# Side-chain swaps at the interface of a nanobody with YafQ

The target was the *Escherichia coli* mRNA interferase toxin YafQ: MIQRDIEYSGQFSKDVKLAQKRHKDMNKLKYLMTLLINNTLPLPAVYKDHPLQSSWKGYRDAHVEPDWILIYKLTDKLLRFERTGTHAALFG

The starting binder was a nanobody of 115 residues: QLQLVESGGGLVQAGGSMRLSCAASRNLNILSMGWHRQAPGKQRELVAKIIAGNIRYADSVKGRFTISRDNTKNTVYLQMNSLKVEDTAVYYCAAKVLRSMETYWGQGTQVTVSS

Here is the predicted structure of the unmutated complex.
């Protein structure tokens, strides 16, 4: 099993608190994070996992829900959770 | 708030074994659980941590200690084998909760290894 360093950005922590305050189903986020932490790849198609471009080059986007995105970085040695939230919050 | 209930500490002879247990009081979205220890006059250090299937050990305990987790009981275990006097410390259970991204700590349990 690949053992990566696991990182969480400071803003990710704030994003998670906001999602909880907005009554999002945190089990869905945890499950997706668990798939990534366990290196269960490729992610199921429902997550629409894909690389980001431009200012987010090097990061990936997976959809916890249609308008609930997880932005993360995945290399051989690192899994970093950067942001989570709506398209508007993350890209608008 | 999350409460962590530790058990299993005590006195053991060098070369012996001991198992620590720690149960979380609630079914929160616990992201990780683990064990830290603090010897007299030293800073608290990581012993072992488990995040889903990702496991990390301090170099000083690799091959001797095994961390495991029962997600159905929100419980983490530390099996300590081939104990050394240098393993004497207060052992603290720790859990990181997804909803707050904060780490919660148990009260600690003394492990004393005598020669």
């Amino acid at each position: 099993m690949i053992q990566r360093d696991i990182e969480y950005s400071g803003q990710f922590s704030k994003d998670v608190k906001l999602a909880q305050k907005r009554h999002k189903d945190m089990n869905k986020l945890k499950y997706l994070m668990t798939l990534l932490i366990n290196n269960t790849l490729p992610l199921p198609a429902v997550y629409k996992d894909h690389p980001l471009q431009s200012s987010w080059k090097g990061y990936r986007d997976a959809h916890v829900e249609p308008d609930w995105i997880l932005i993360y970085k995945l290399t051989d040695k690192l899994l970093r959770f950067e942001r989570t939230g709506t398209h508007a919050a993350l890209f608008g | 708030q999350l409460q962590l209930v530790e058990s299993g500490g005590g006195l053991v002879q060098a070369g012996g074994s001991m198992r620590l247990s720690c149960a979380a009081s609630r079914n929160l979205n616990i992201l990780s659980m683990g064990w830290h220890r603090q010897a007299p006059g030293k800073q608290r250090e990581l012993v072992a941590k488990i995040i889903a299937g990702n496991i990390r050990y301090a170099d000083s305990v690799k091959g001797r200690f095994t961390i495991s987790r029962d997600n159905t009981k929100n419980t983490v275990y530390l099996q300590m084998n081939s104990l050394k006097v240098e393993d004497t410390a207060v052992y603290y259970c720790a859990a990181k909760v997804l909803r707050s991204m904060e780490t919660y700590w148990g009260q600690g349990t003394q492990v004393t290894v005598s020669s």

Residues are numbered sequentially along each chain, not by an antibody scheme. All structures and binding outcomes here were computed, and none was measured in an assay.

The site on YafQ combined a helical surface, from Phe12 to Asn38, with the N-terminal segment and the strand bearing Ile6 and Tyr8. All three of the nanobody's binding loops engaged it. CDR1 met target Tyr8, Asn27, Lys30 and Met33, CDR2 spanned from the N-terminal segment to Ile37 and Asn38, and CDR3 covered a largely hydrophobic patch around Val16. Each trial was built on the best design so far, called the template, and judged against it.

## CDR1 and the CDR2 turn

When Asn29Phe was modeled in the first trial, the complex was greatly destabilized. The binder's asparagine had hydrogen-bonded to target Asn27, whereas the phenyl ring lay against Met26 and Asn27. In CDR2, Ile51 left target Ile6, and the backbone bond to Asn38 passed from Gly53 to Ala52. The rigid ring may have shifted the binder, although the contacts did not fully explain so large a loss.

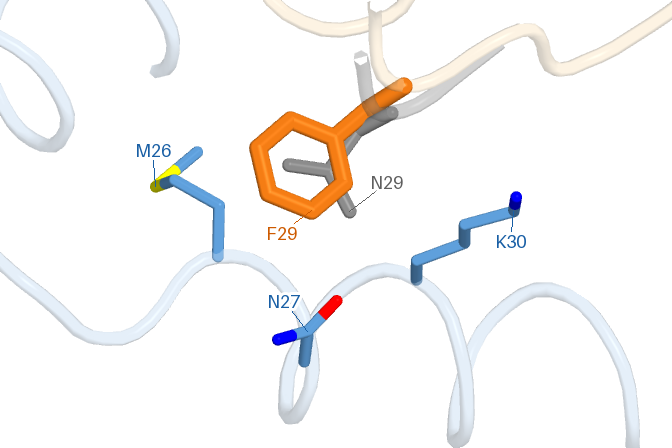
Asn29Phe beside target Met26, Asn27 and Lys30, with the old side chain gray, the new one orange and target residues blue. Dashes in these pictures mark polar contacts in a single prediction; the discussion ignores those that don't recur across predictions.

Once Ala52Gly and Ser100Thr were made, the binder was predicted to grip about as tightly as the template, which was retained. Without its methyl group, binder residue 52 gave up its packing against target Ile37 and only grazed Thr34, Ile37 and Asn38. Residue 100 stayed at the fringe of target Lys17.

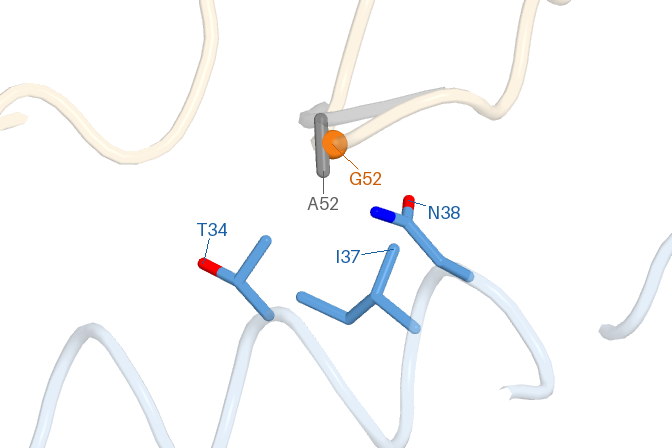
Ala52Gly beside target Thr34, Ile37 and Asn38.

For the Asn54Ser variant, predicted affinity fell. The binder's asparagine had hydrogen-bonded to target Gln3 and the backbone of Arg4, while serine bonded to Asn38 instead. The shorter side chain probably could not hold the N-terminal segment, and binder Leu31 also lost contact with target Met33.

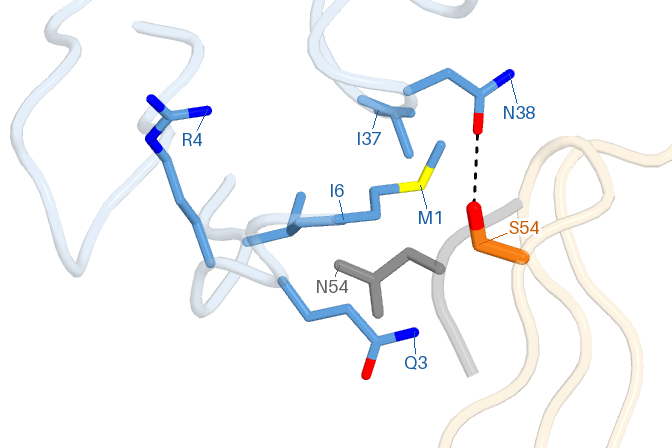
Asn54Ser with target Gln3, Arg4 and Asn38.

The next trial paired Ala52Gly with Gly53Asp, giving a predicted tighter binder that became the template. Gly53 had offered target Asn38 only a backbone hydrogen bond. Aspartate kept that bond, added another and packed against the same residue, while binder Asn54 gained a bond to the backbone of target Ile37. Gly52 made only light contact. A carboxylate is a good acceptor for an asparagine amide, which may explain the gain, but neither swap was tested alone.

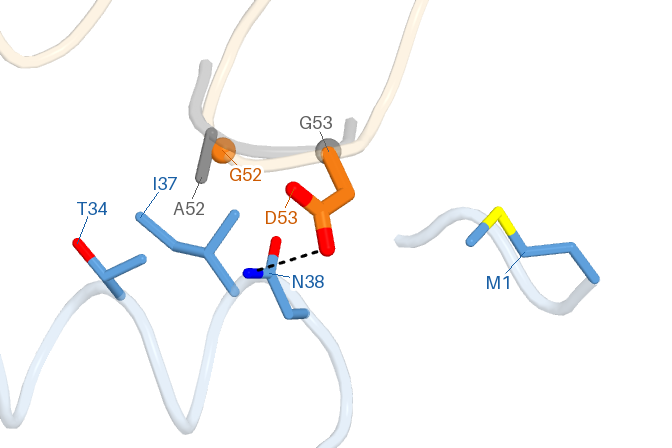
Gly53Asp and Ala52Gly with target Thr34, Ile37 and Asn38.

## Around target Tyr8 and Asn38

Under Lys96Val and Ser100Glu, predicted binding was far worse. The binder's lysine had lain against target Tyr8, as its long methylene chain allows, but the short valine found no lasting partner. Glu100 rested against target Lys17 without forming a salt bridge, and binder Asp53 lost a hydrogen bond to Asn38. Leaving Tyr8 less covered was a plausible cause, though it could not be separated from the effect of the glutamate.

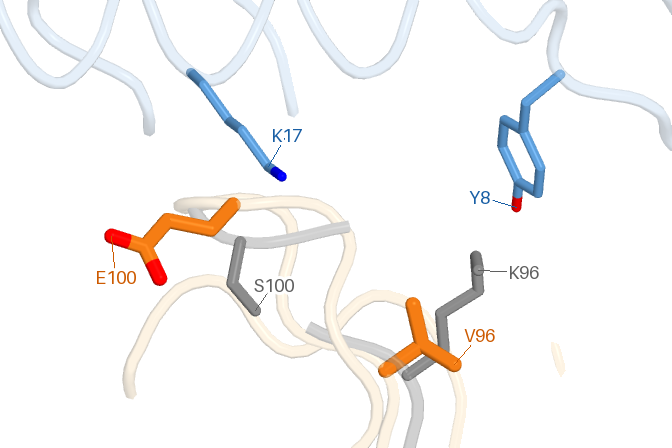
Ser100Glu and Lys96Val with target Tyr8 and Lys17.

When Gly52Ile and Lys96Tyr were modeled together, the complex was severely destabilized. The binder could not be placed reliably, so no new contacts could be read. A branched side chain at 52 might have crowded target Ile37 and Asn38, or the new ring at 96 might have fitted poorly against Tyr8.

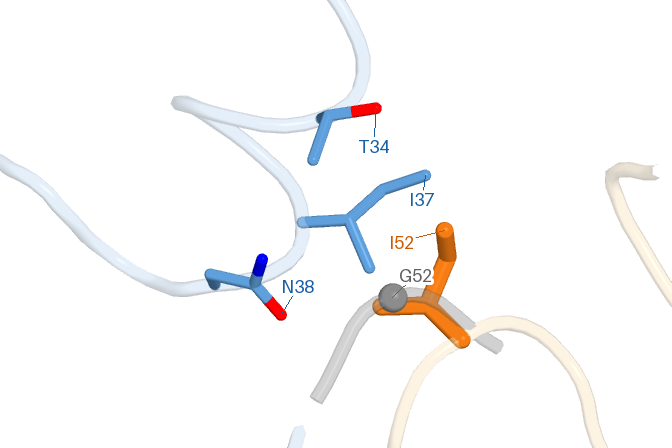
Gly52Ile with target Thr34, Ile37 and Asn38.

Once Ile51Met and Asp53Val were introduced, the binder was expected to hold YafQ more loosely than the template did. Methionine covered target Ile6 and Ile37 as isoleucine had. Val53 packed against target Asn38 and made backbone bonds to it and to Gln3, but could not replace the aspartate's side-chain bond. Binder Asn54 and Arg56 also lost their respective bonds to the target backbone at Ile37 and Arg4, and their new contacts apparently did not compensate.

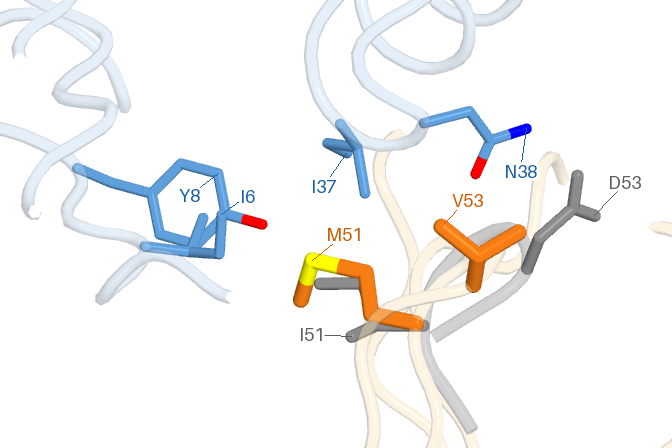
Asp53Val and Ile51Met with target Ile6, Ile37 and Asn38.

For the variant carrying Asn29Tyr and Asp53Val, computed affinity stayed about level, and neither swap was kept. Tyr29 traded the hydrogen bond to target Asn27 for packing and remained against Met26. Val53 again lacked the side-chain bond to target Asn38, but reached Met1 and bonded through its backbone to Gln3. Binder Arg99 gained a bond to target Gln20, so gains and losses may have roughly cancelled.

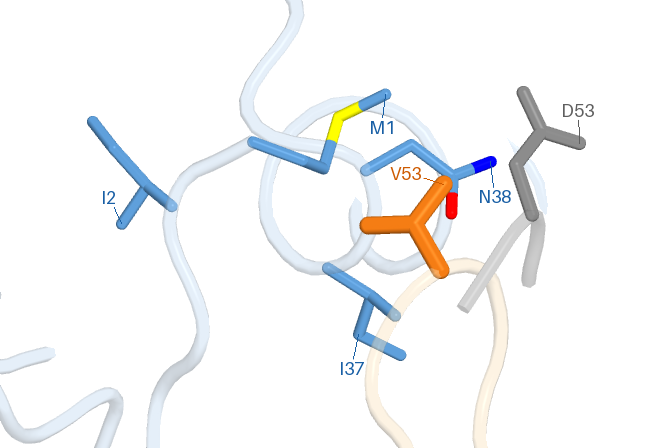
Asp53Val with target Met1, Ile2, Ile37 and Asn38.

Ile51Ala and Lys96His were evaluated next, and the result was predicted to bind about as tightly as the template, which stood. Alanine only brushed target Ile6 and Ile37, where isoleucine had packed, while histidine preserved the contact with Tyr8. Binder Asn54 moved onto target Ile6, perhaps making up for some of the lost hydrophobic surface.

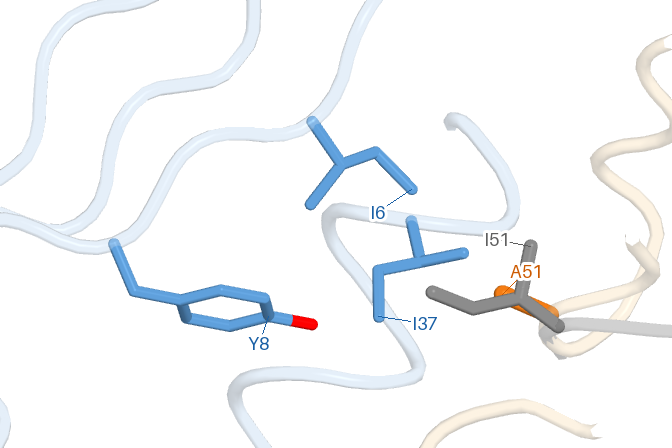
Ile51Ala with target Ile6, Tyr8 and Ile37.

## CDR1 against the target's helical surface

Under Leu31Tyr and Arg56Gln, modeled binding was much worse, and no dependable arrangement of the complex emerged. In the template, Leu31 had sat against target Tyr8 and Met33, and Arg56 had bonded to the backbone of Arg4. Tyrosine may have been too large and polar for that hydrophobic niche, or glutamine too short to reach the backbone.

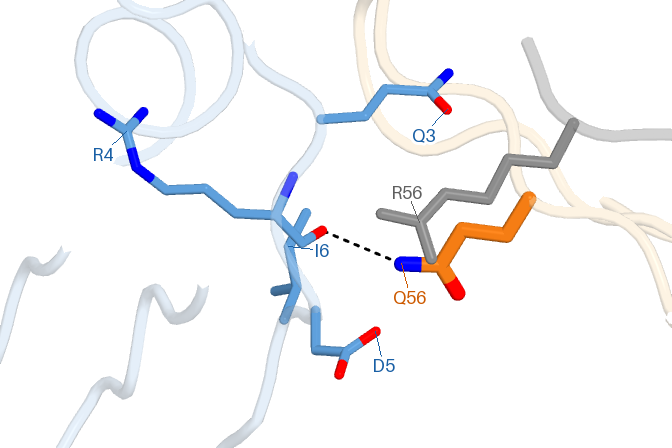
Arg56Gln with target Gln3, Arg4, Asp5 and Ile6.

When Asn29Tyr and Gly52Phe were modeled, the complex was again strongly destabilized and its geometry left uncertain. Because Tyr29 had been tolerated alongside Val53, suspicion fell on Phe52. Both trials that put a bulky residue at 52 had fared very poorly, consistent with limited room beside target Ile37 and Asn38, although each included a second swap.

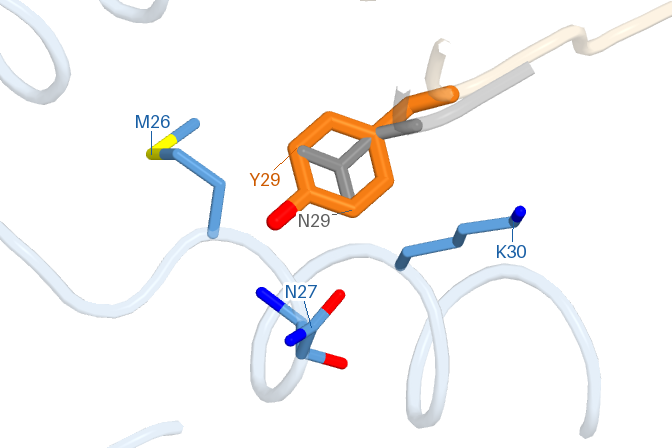
Asn29Tyr with target Met26, Asn27 and Lys30.

Once Asn29Leu and Lys96His were made, the predicted grip was about the same, and the template was unchanged. Leucine gave up the hydrogen bond to target Asn27 but lay across Met26, Asn27 and Lys30, and histidine again met Tyr8. Binder Arg56 exchanged its bond to the backbone of target Arg4 for a salt bridge with Asp5.

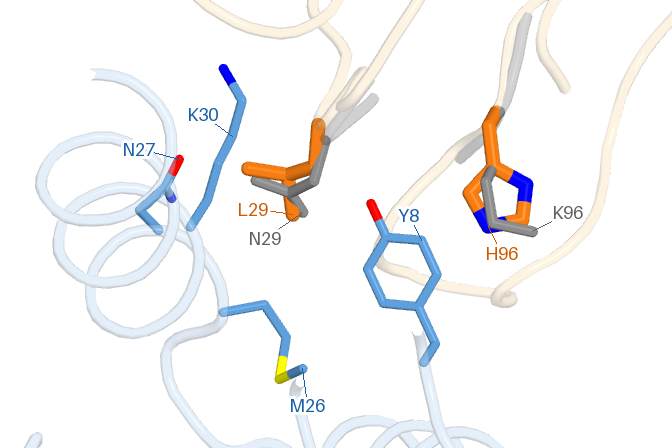
Asn29Leu and Lys96His with target Tyr8, Met26, Asn27 and Lys30.

For Asn29Leu alone, predicted affinity rose, and the swap entered the template. Leucine again contacted target Met26, Asn27 and Lys30, and binder Arg56 gained a hydrogen bond to Gln3. An aliphatic side chain of moderate size probably suited the methionine and the nonpolar stem of the lysine better than an amide did. Since the preceding variant differed only by Lys96His, the histidine appeared to have cancelled this benefit despite touching Tyr8.

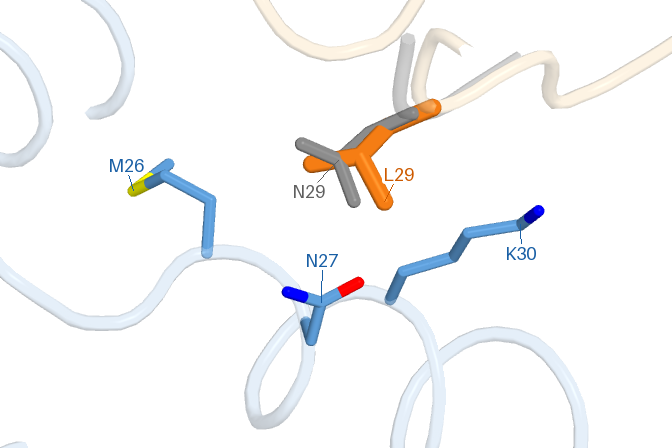
Asn29Leu with target Met26, Asn27 and Lys30.

## The polar edges of CDR2 and CDR3

The following trial combined Asp53Gln with Glu102Tyr and yielded a predicted looser binder. Glutamine kept the packing and the backbone bond at target Asn38 but lost the additional hydrogen bond, possibly because its longer side chain was poorly placed. Tyr102 bonded to target Lys17, which the glutamate had scarcely reached. That gain was apparently outweighed, as binder Arg56 also released target Gln3 and Arg4, and Ile30 lost its backbone bond to Lys30.

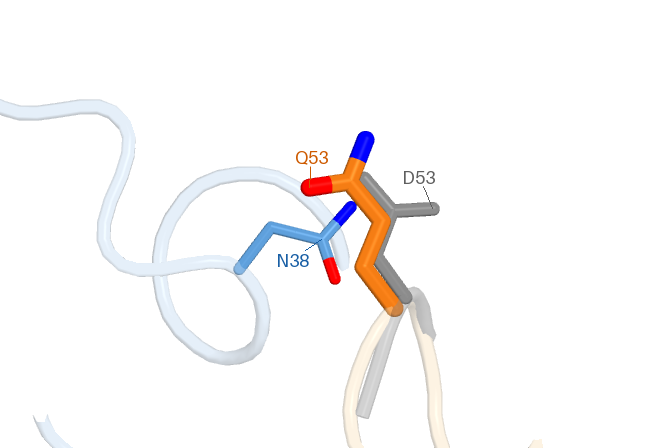
Asp53Gln with target Asn38.

Under Asn54Ile, computed binding was essentially unaffected, and asparagine was retained. A hydrogen bond to the backbone of target Ile37 gave way to hydrophobic contact with Met1. Given the earlier loss with serine, on a different template, side-chain size may have mattered more than polarity here.

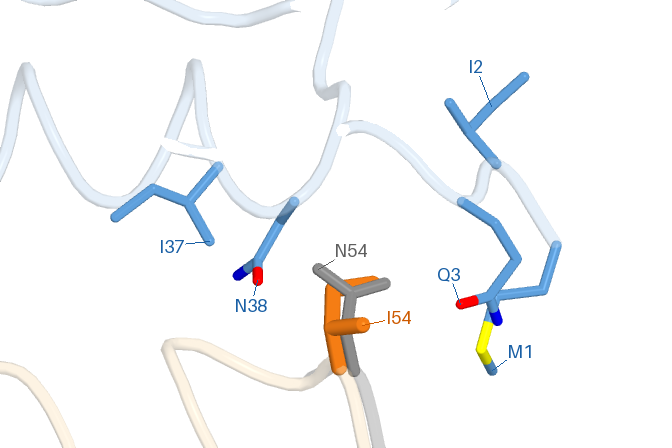
Asn54Ile with target Met1, Gln3 and Ile37.

## CDR3 at target Gln20 and Tyr8

When Arg99Gln and Ser100Thr were modeled, the complex was stabilized, and both swaps were carried forward. Glutamine stayed against target Gln20 without the arginine's hydrogen bond, and threonine, like serine, hardly met Lys17. Binder Leu98 recovered a contact with target Met26 that had been lost with Asn29Leu, while Ile30 and Arg56 of the binder lost hydrogen bonds. These contacts did not clearly explain the gain, and neither swap was isolated.

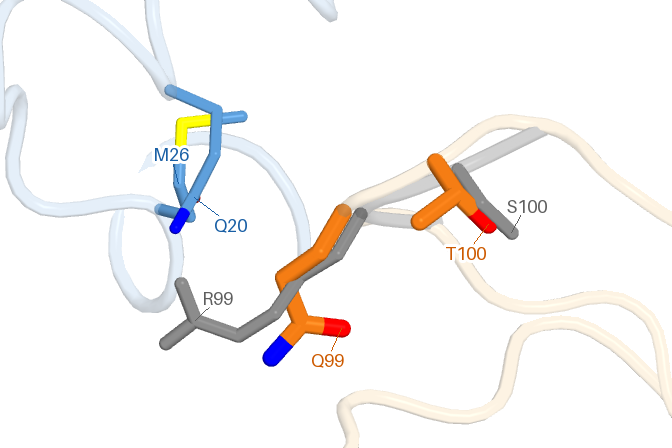
Arg99Gln and Ser100Thr with target Gln20 and Met26.

Once Gln99Ser was made, the binder was expected to grip about as well as the template, so glutamine stayed. Serine only skimmed target Gln20, binder Leu98 shifted from target Met26 to target Leu29, and binder Ile30 regained its backbone bond to Lys30. Close packing against Gln20 therefore seemed dispensable.

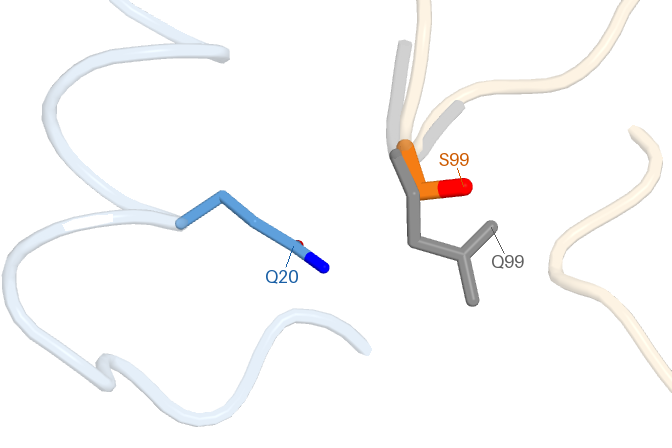
Gln99Ser with target Gln20.

For the Lys96Trp variant, predicted affinity fell. Tryptophan reached target Ile6 as well as Tyr8, and CDR3 gained backbone hydrogen bonds. However, binder Leu31 lost target Tyr8, and binder Leu98 lost Val16 and Met26. The large indole seemed to win its own contacts by displacing its hydrophobic neighbors.

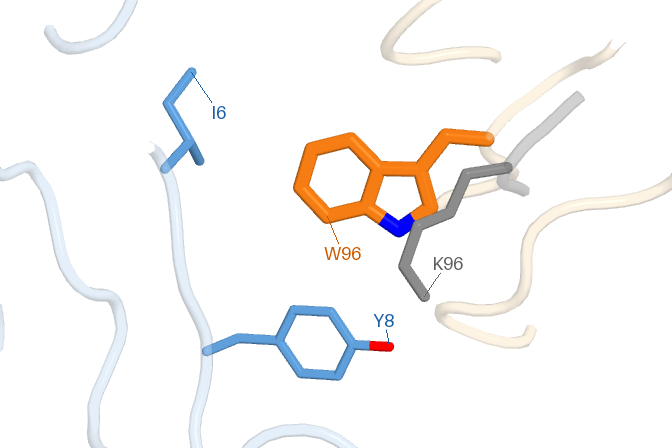
Lys96Trp with target Ile6 and Tyr8.

## The interface as a whole

The best design carried Asn29Leu, Ala52Gly, Gly53Asp, Arg99Gln and Ser100Thr. It was predicted to bind far better than the starting nanobody, and its interface was modeled with confidence.

Its sequence was: QLQLVESGGGLVQAGGSMRLSCAASRNLLILSMGWHRQAPGKQRELVAKIIGDNIRYADSVKGRFTISRDNTKNTVYLQMNSLKVEDTAVYYCAAKVLQTMETYWGQGTQVTVSS

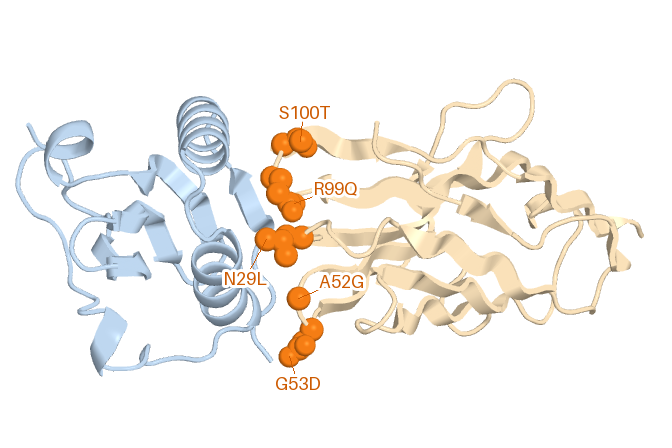
The final complex, with the target pale blue, the binder pale orange and side chains that differ from the start as orange spheres.

The predictions favored a binder with a hydrophobic center: Leu31 against target Tyr8 and Met33, Leu98 against Val16, Met26, Lys30 and Met33, and Met101 against Tyr8, Phe12, Ser13 and Val16. Leu98 and Met101 were never varied, so their importance rested on contacts alone. Around this center, the models preferred leucine at binder position 29, a slender, flexible lysine at 96 beside target Tyr8, and glycine at 52 paired with a short hydrogen-bond acceptor, aspartate, at 53 facing target Asn38. They also favored Gln99 with Thr100, and binder Glu102 formed a salt bridge with target Lys17 in the final model.

There was some latitude at binder positions 51, 54 and 99, where alanine, isoleucine and serine, respectively, appeared in variants that held level. The predictions argued directly against phenylalanine at 29, serine at 54 and tryptophan at 96. Paired swaps argued less certainly against bulk at 52, tyrosine at 31, and valine or tyrosine at 96. No variant that introduced an aromatic ring improved predicted binding, and modest side chains that left the hydrophobic center largely intact fared best.